# A two-helix minibinder against a beta-microseminoprotein-like protein

The starting binder covered a largely hydrophobic helix near the target's N-terminus, along with neighboring strand and loop residues. The target is a beta-microseminoprotein-like protein from percomorph fishes, possibly just one domain of it. Nothing here was made or assayed; structures and binding effects alike are predictions.

Target sequence: MHAVISVFHVKKYLALALLLSALLSLSNAQCYRMAIEPGMTRCQDSVDKTWHDVGSKWRNSQCMDCTCTQCCAAYSTPTSFPEDCVSVFDQKACKYIVHKKDDPSVLCPIFAKPHTTNFEQ

Starting binder: DEEIEFIEALIRLAERILRRLRERLEQLRPIFRRLYERVQSGDSSPPSIRSLRQILQQIRRAEALIIVLNALLRVLRIDLAELKRAA

This is the structural model for those sequences.
């Protein structure tokens, strides 16, 4: 009894610690890093094959905001919205648009207003 | 009852993290492929190899987390079913 309870509590804390660690490693930034050599003056964007000066910033065709050492997504991916809405990626604006399925001109503001519908009210 | 709710919350959190990990892989894999093609076509300079290795490490870490989280979900779902039977 006592040993079984202790194993259950240890398992719970290990599970929570693992999940929190995974969540922290994923918090908001969809980024990857790249190495440069000392003395490099330019680097190549691996997506578009374009050349850029070290210290400059650019956006590539996968909507990544890049420097020579790091690329990060320029967009946030919406994770929940009402059933009568759909999420569509706008390549030109580099962002997701959430709109009514039957009327693309009617936006669903759920992504910008967290107090209304996605919290299992 | 509190144990059931706690395990259910852990399962929901793990499922959300898995979705984010899969999204991250969808972003990283095309970038790895393009770098790999550059190295195969003759750009085997040390900076290109180092960048390829660094992106691969990020992909492998996400894949490993997915494996571990799927195993955790199996255990949590078994524990949940057992707790519900005992209640």

Both binder helices lay against the target helix, whose A15, L16, L18, L19, A22, L23 and L26 offered nonpolar surface. Farther along, the binder reached the target's Q30 and Y32. A script chose the replacements, and each variant was compared with the baseline, the best design up to that point.

## 1. R50K and Q54S

In the binder's second helix, R50 touched target A35 and formed a salt bridge with E37, while Q54 grazed target R33 through A35. The pair was predicted to be neutral and was set aside. K50 only brushed A35, and S54 only R33, suggesting that the salt bridge contributed little.

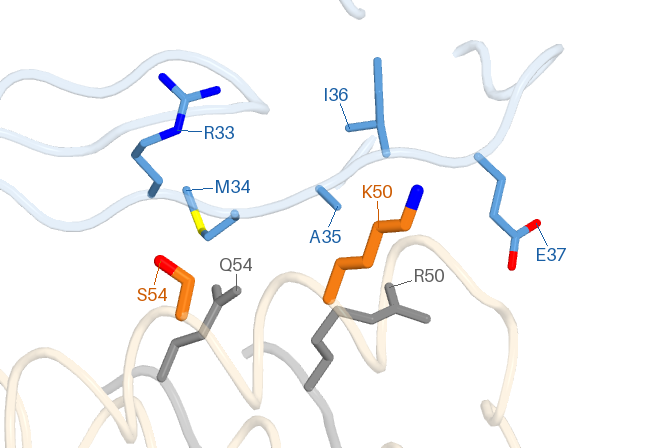
R50K and Q54S near target R33 through E37, with old side chains gray, new ones orange and target residues blue. Dashes in these pictures mark polar contacts in a single prediction; only those that persist from model to model count as bonds in the text.

## 2. F6Y and L10F

In the first helix, binder F6 rested against target K12, and binder L10 against target L16 and L19. Predicted affinity fell, so neither replacement was kept. The model could not place this variant reliably, leaving no contacts to explain the loss.

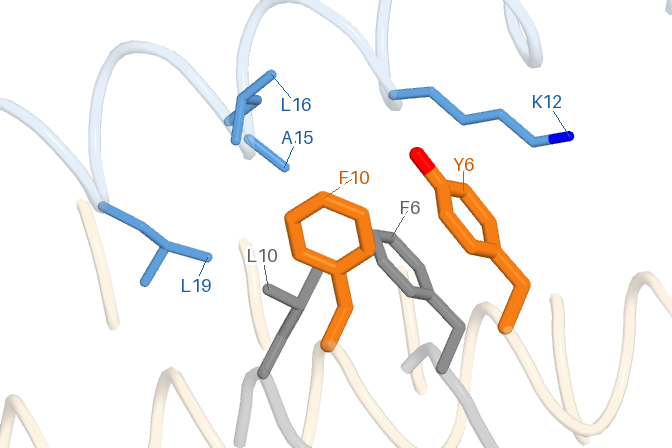
F6Y and L10F with target K12, A15, L16 and L19.

## 3. E3M and R50M

Binder E3, near the N-terminus, touched target F8, and binder R50 paired with target E37. With methionine at both positions, the design was less likely to bind, by the model, and was dropped. No dependable binding arrangement emerged, so the cause remained unclear.

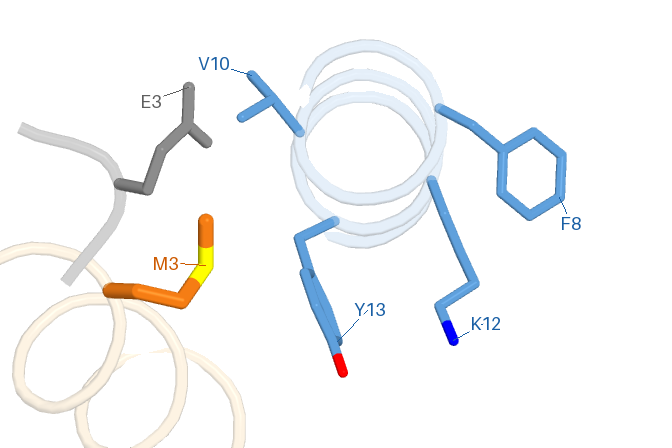
E3M with target F8, V10, K12 and Y13.

## 4. F6M and A14G

Binder F6 contacted target K12, and binder A14, two turns along, met target L19. The replacements were predicted to be deleterious and were discarded. Again the complex was too uncertain to read. Glycine tends to destabilize helices, which makes A14G a plausible but unproven cause.

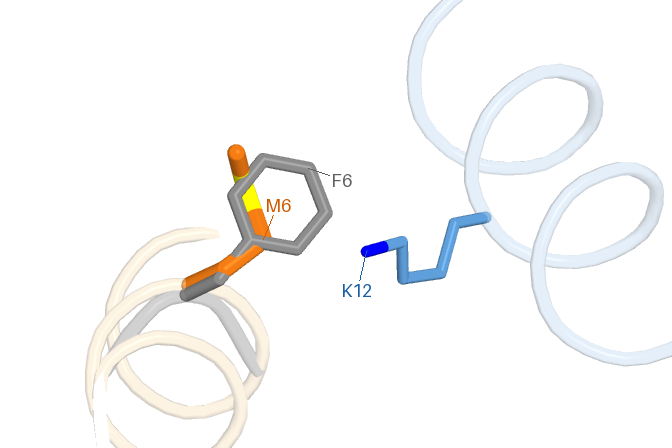
F6M beside target K12, with the variant laid onto the earlier design's pose.

## 5. R16N and I31V

In the first helix, binder R16 had no consistent partner, while I31 lay against target Y32. Predicted affinity rose, and this variant became the baseline. N16 also lacked a steady contact, but V31 now met target Q30 and Y75, and binder Q58 left target Y32. The smaller valine may have let the helix settle differently, though neither replacement was tried alone.

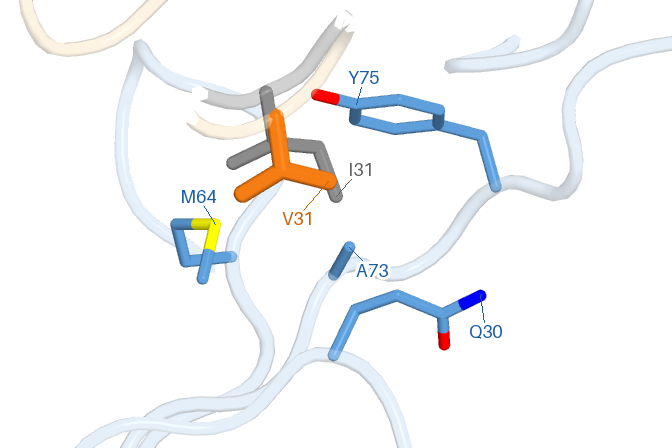
I31V with target Q30, M64, A73 and Y75, the old binder laid onto the new pose.

## 6. E23A and E26D

Binder E23 made no regular contact, and E26, a turn away, touched target T79. The model found binding about as likely as before, and the baseline stood. A23 skimmed target Y96, and D26 had no steady partner. The binder shifted, gaining contacts around target M34, A35 and E37 but losing hydrogen bonds to the N28 and R33 backbones, perhaps an even trade.

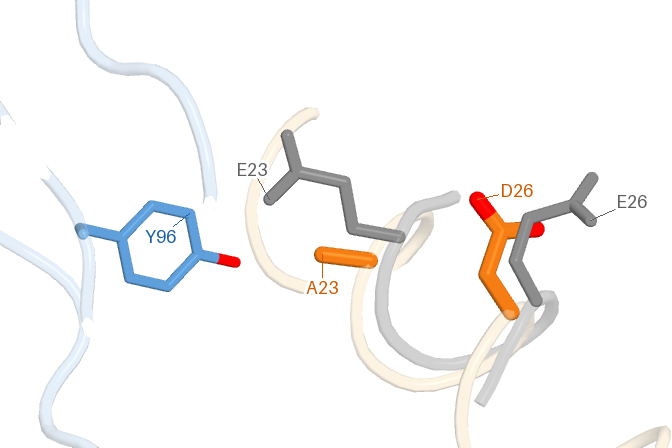
E23A near target Y96, with the old binder laid onto the new pose.

## 7. Q27R and S51A

Binder Q27 touched target Q30 and T77 and hydrogen-bonded to the T77 backbone. In the second helix, S51 sat against target Y32. Predicted affinity rose sharply, and both replacements were carried forward.

R27 lay against target Y75, F89 and Y96 and hydrogen-bonded to Q91, while A51 stayed on Y32. Binder N16 gained a hydrogen bond to the target's T79 backbone, and binder R19 bonded to the backbone at P78 and T79. Arginine's long chain and flat, charged tip suit aromatic rings, and alanine favors helices, so either replacement could have helped.

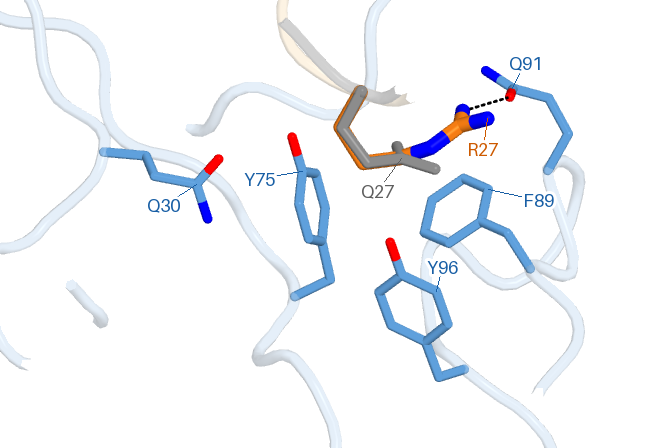
Q27R with target Q30, Y75, F89, Q91 and Y96, the old binder laid onto the new pose.

## 8. P47N and Q58H

Early in the second helix, binder P47 grazed target M34 and A35, while Q58 hydrogen-bonded to the target's C31 backbone. The pair was predicted to be beneficial and joined the baseline. N47 settled against M34 and bonded to the A35 backbone, something proline's side chain cannot do. H58 kept the C31 bond and added contact with target Q30. These gains apparently outweighed the loss of binder R27's bond to target Q91.

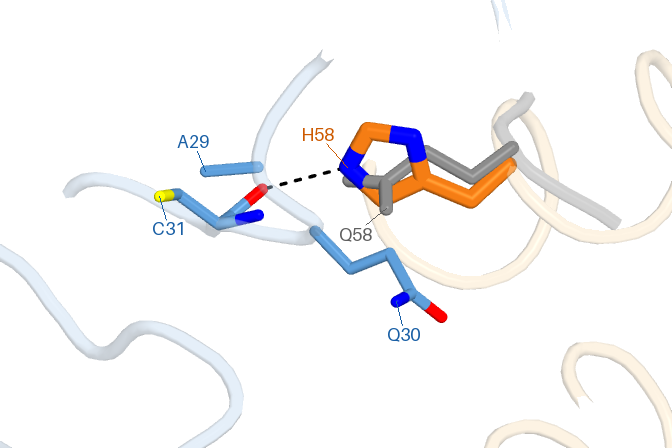
Q58H with target A29, Q30 and C31.

## 9. E23A and L69H

Binder E23 now hydrogen-bonded to target S87 and touched Y96, with a backbone hydrogen bond there too. Binder L69 lay on target L18. Predicted affinity held level, so the baseline stayed. A23 merely brushed target T77 and Y96, while H69 still met L18. Binder R20 lost its bond to target T77, and binder D43 gained a salt bridge with target K49. E23's bonds therefore seemed dispensable, or were compensated.

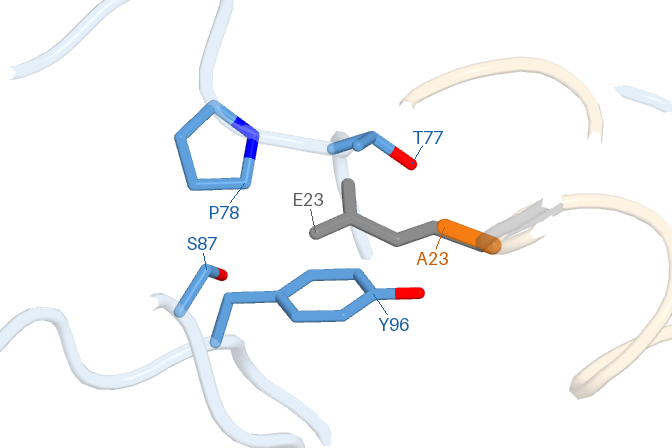
E23A with target T77, P78, S87 and Y96.

## 10. L10I and I17K

Binder L10 touched target L19, and I17 spanned target L19, A22, L23 and L26. The replacements were predicted to be neutral and were not adopted. I10 retained L19, while K17 kept all but L19, probably using the hydrocarbon part of its side chain. Binder L69 and L72 lost touch with target L18 and L19, respectively, at no apparent cost.

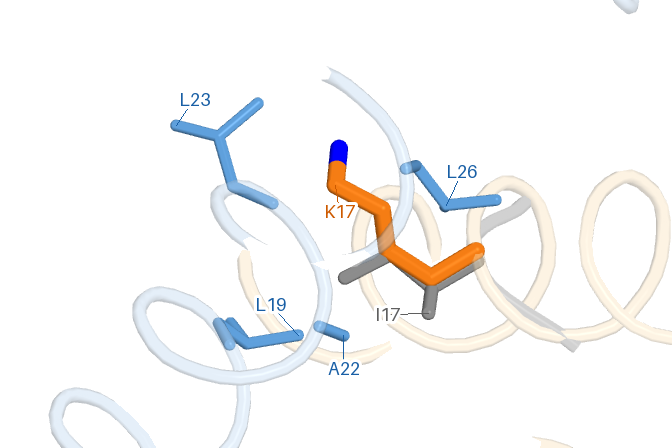
I17K with target L19, A22, L23 and L26.

## 11. F6M and R20A

Binder F6 leaned on target K12, while R20 touched target L26, T77 and T79 and hydrogen-bonded to T77. The variant was about as likely to bind, by the model, leaving the baseline in place. M6 grazed K12, and A20 kept only L26. Bonds from binder R19 to target P78 and binder E23 to target S87 also disappeared. R20 thus looked nonessential, and the tolerance of F6M pointed toward A14G in variant 4, although the baseline had since changed.

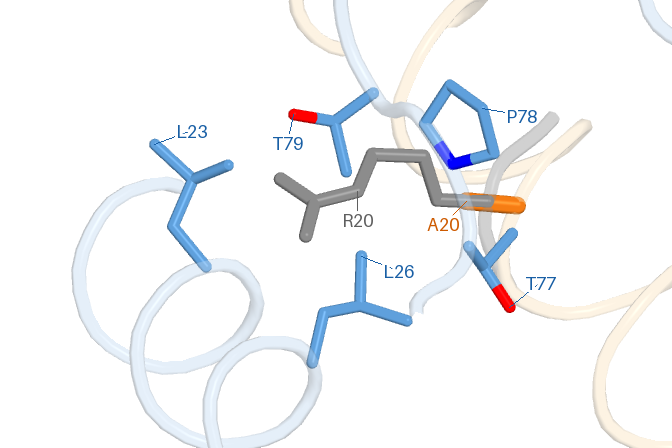
R20A with target L23, L26, T77, P78 and T79.

## 12. L10F and L69F

These binder leucines, one on each helix, contacted target L19 and L18, respectively. Predicted affinity was essentially unchanged, and the leucines were retained. F10 reached target A15 and L19, and F69 covered L18, L19 and A22. Lost contacts, from binder L72 to target L19 and binder R24 to the target's L26 backbone, may have offset the wider coverage. Phenylalanine evidently could fit at position 10, so bulk there was not a sufficient explanation for variant 2.

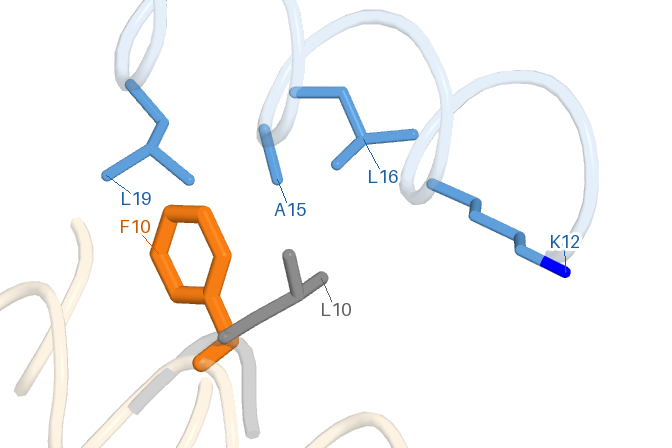
L10F with target K12, A15, L16 and L19.

## 13. R20K and R24K

Binder R20 hydrogen-bonded to target T77. R24 bonded to the target backbone at S25, L26 and N28 and touched L26 and Q30. With lysines, the design was less likely to bind, by the model, and was rejected.

K20 kept its packing but not its hydrogen bond, K24 retained only Q30, and binder E23 lost its bond to target S87. Since R20A had been tolerated, R24K was the likelier cause. Lysine preserves the charge but lacks the branched tip with which arginine can bridge backbone carbonyls.

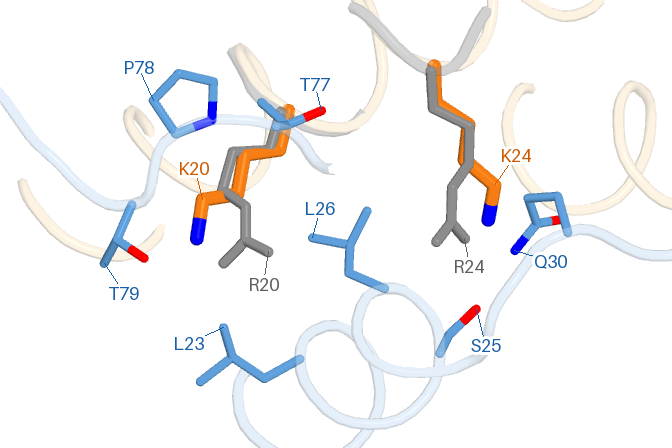
R20K and R24K with target S25, L26, Q30, T77 and T79.

## 14. Q54Y and R61L

Binder Q54 touched target Y32 and hydrogen-bonded to the R33 backbone, while binder R61 skimmed target S25. The predicted effect was neutral, and the baseline remained. Y54 lay against Y32 and R33 without the hydrogen bond, L61 still skimmed S25, and binder D43 formed a salt bridge with target K49. Ring contact may have made up for the bond, or the bond mattered little.

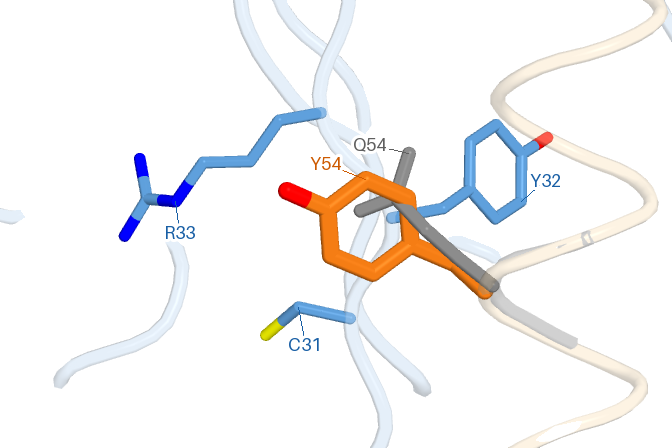
Q54Y with target C31, Y32 and R33.

## 15. R19K and Q54T

Binder R19 bonded to the target's P78 and T79 backbone and rested on F81. Binder Q54 met target Y32 and the R33 backbone. Predicted affinity fell, and the variant was abandoned.

K19 only brushed F81, and T54 kept just Y32. Binder R20 and E23 also lost their bonds to target T77 and S87. Because position 54 had accepted serine and tyrosine, the likelier explanation was that lysine could not reproduce R19's hold on the loop.

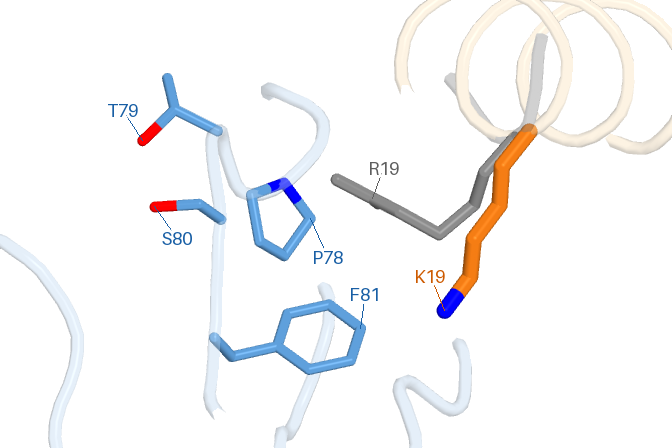
R19K with target P78, T79, S80 and F81.

## 16. I17A and L72V

Binder I17 covered target L19, A22, L23 and L26, and binder L72 covered target A15, L18 and L19. The model saw no clear change in affinity, so the baseline was kept. A17 made only glancing contacts, and V72 lost L19, as did binder L10. Binder L69 moved from target L18 to L19 and A22, suggesting that this surface could repack around smaller side chains.

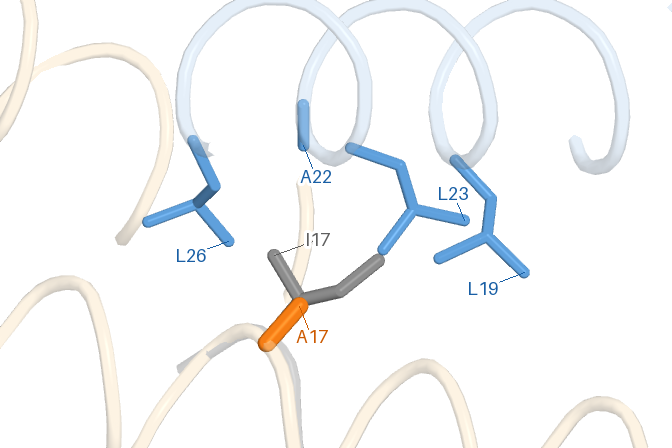
I17A with target L19, A22, L23 and L26.

## 17. E3Q and R50I

Binder E3 grazed target K12, and binder R50 grazed target R33 through A35. The pair was predicted to be neutral and was not kept. Q3 met target F8, I50 brushed R33, and binder L10 left target L19. Both charges appeared expendable on this baseline, leaving variant 3 unexplained.

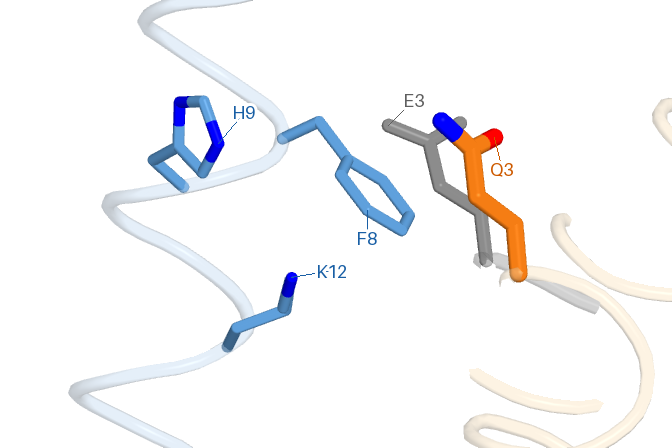
E3Q with target F8, H9 and K12.

## What this target wants from a binder

The best design was variant 8, carrying R16N, Q27R, I31V, P47N, S51A and Q58H. Its modelled interface was confident, and it was predicted to be far more likely to bind than the start.

Final binder: DEEIEFIEALIRLAENILRRLRERLERLRPVFRRLYERVQSGDSSPNSIRALRQILQHIRRAEALIIVLNALLRVLRIDLAELKRAA

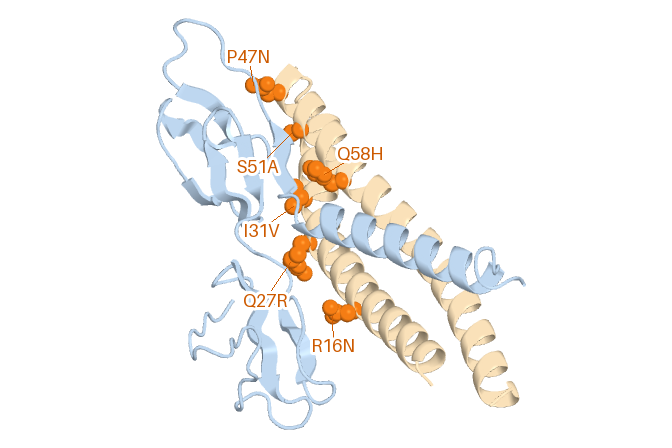
The whole final complex, with the target pale blue, the binder pale orange and side chains that differ from the start as orange spheres.

The predictions favor arginine at binder position 27, against target Y75, F89 and Y96, and at positions 19 and 24, bonding to the target backbone at P78–T79 and around L26. They also favor hydrogen-bonding side chains facing the target's T79, A35 and C31 backbone, as binder N16, N47 and H58 did, with compact V31 and A51 alongside. Because replacements came in pairs, these individual assignments are inferences.

Binder positions 10, 13, 17, 21, 65, 68, 69 and 72 supplied nonpolar cover for the target helix. Those that were varied accepted different sizes on the improved baseline, without predicted gain. The predictions argue against lysine in place of binder R19 or R24 and, more tentatively, against glycine at position 14.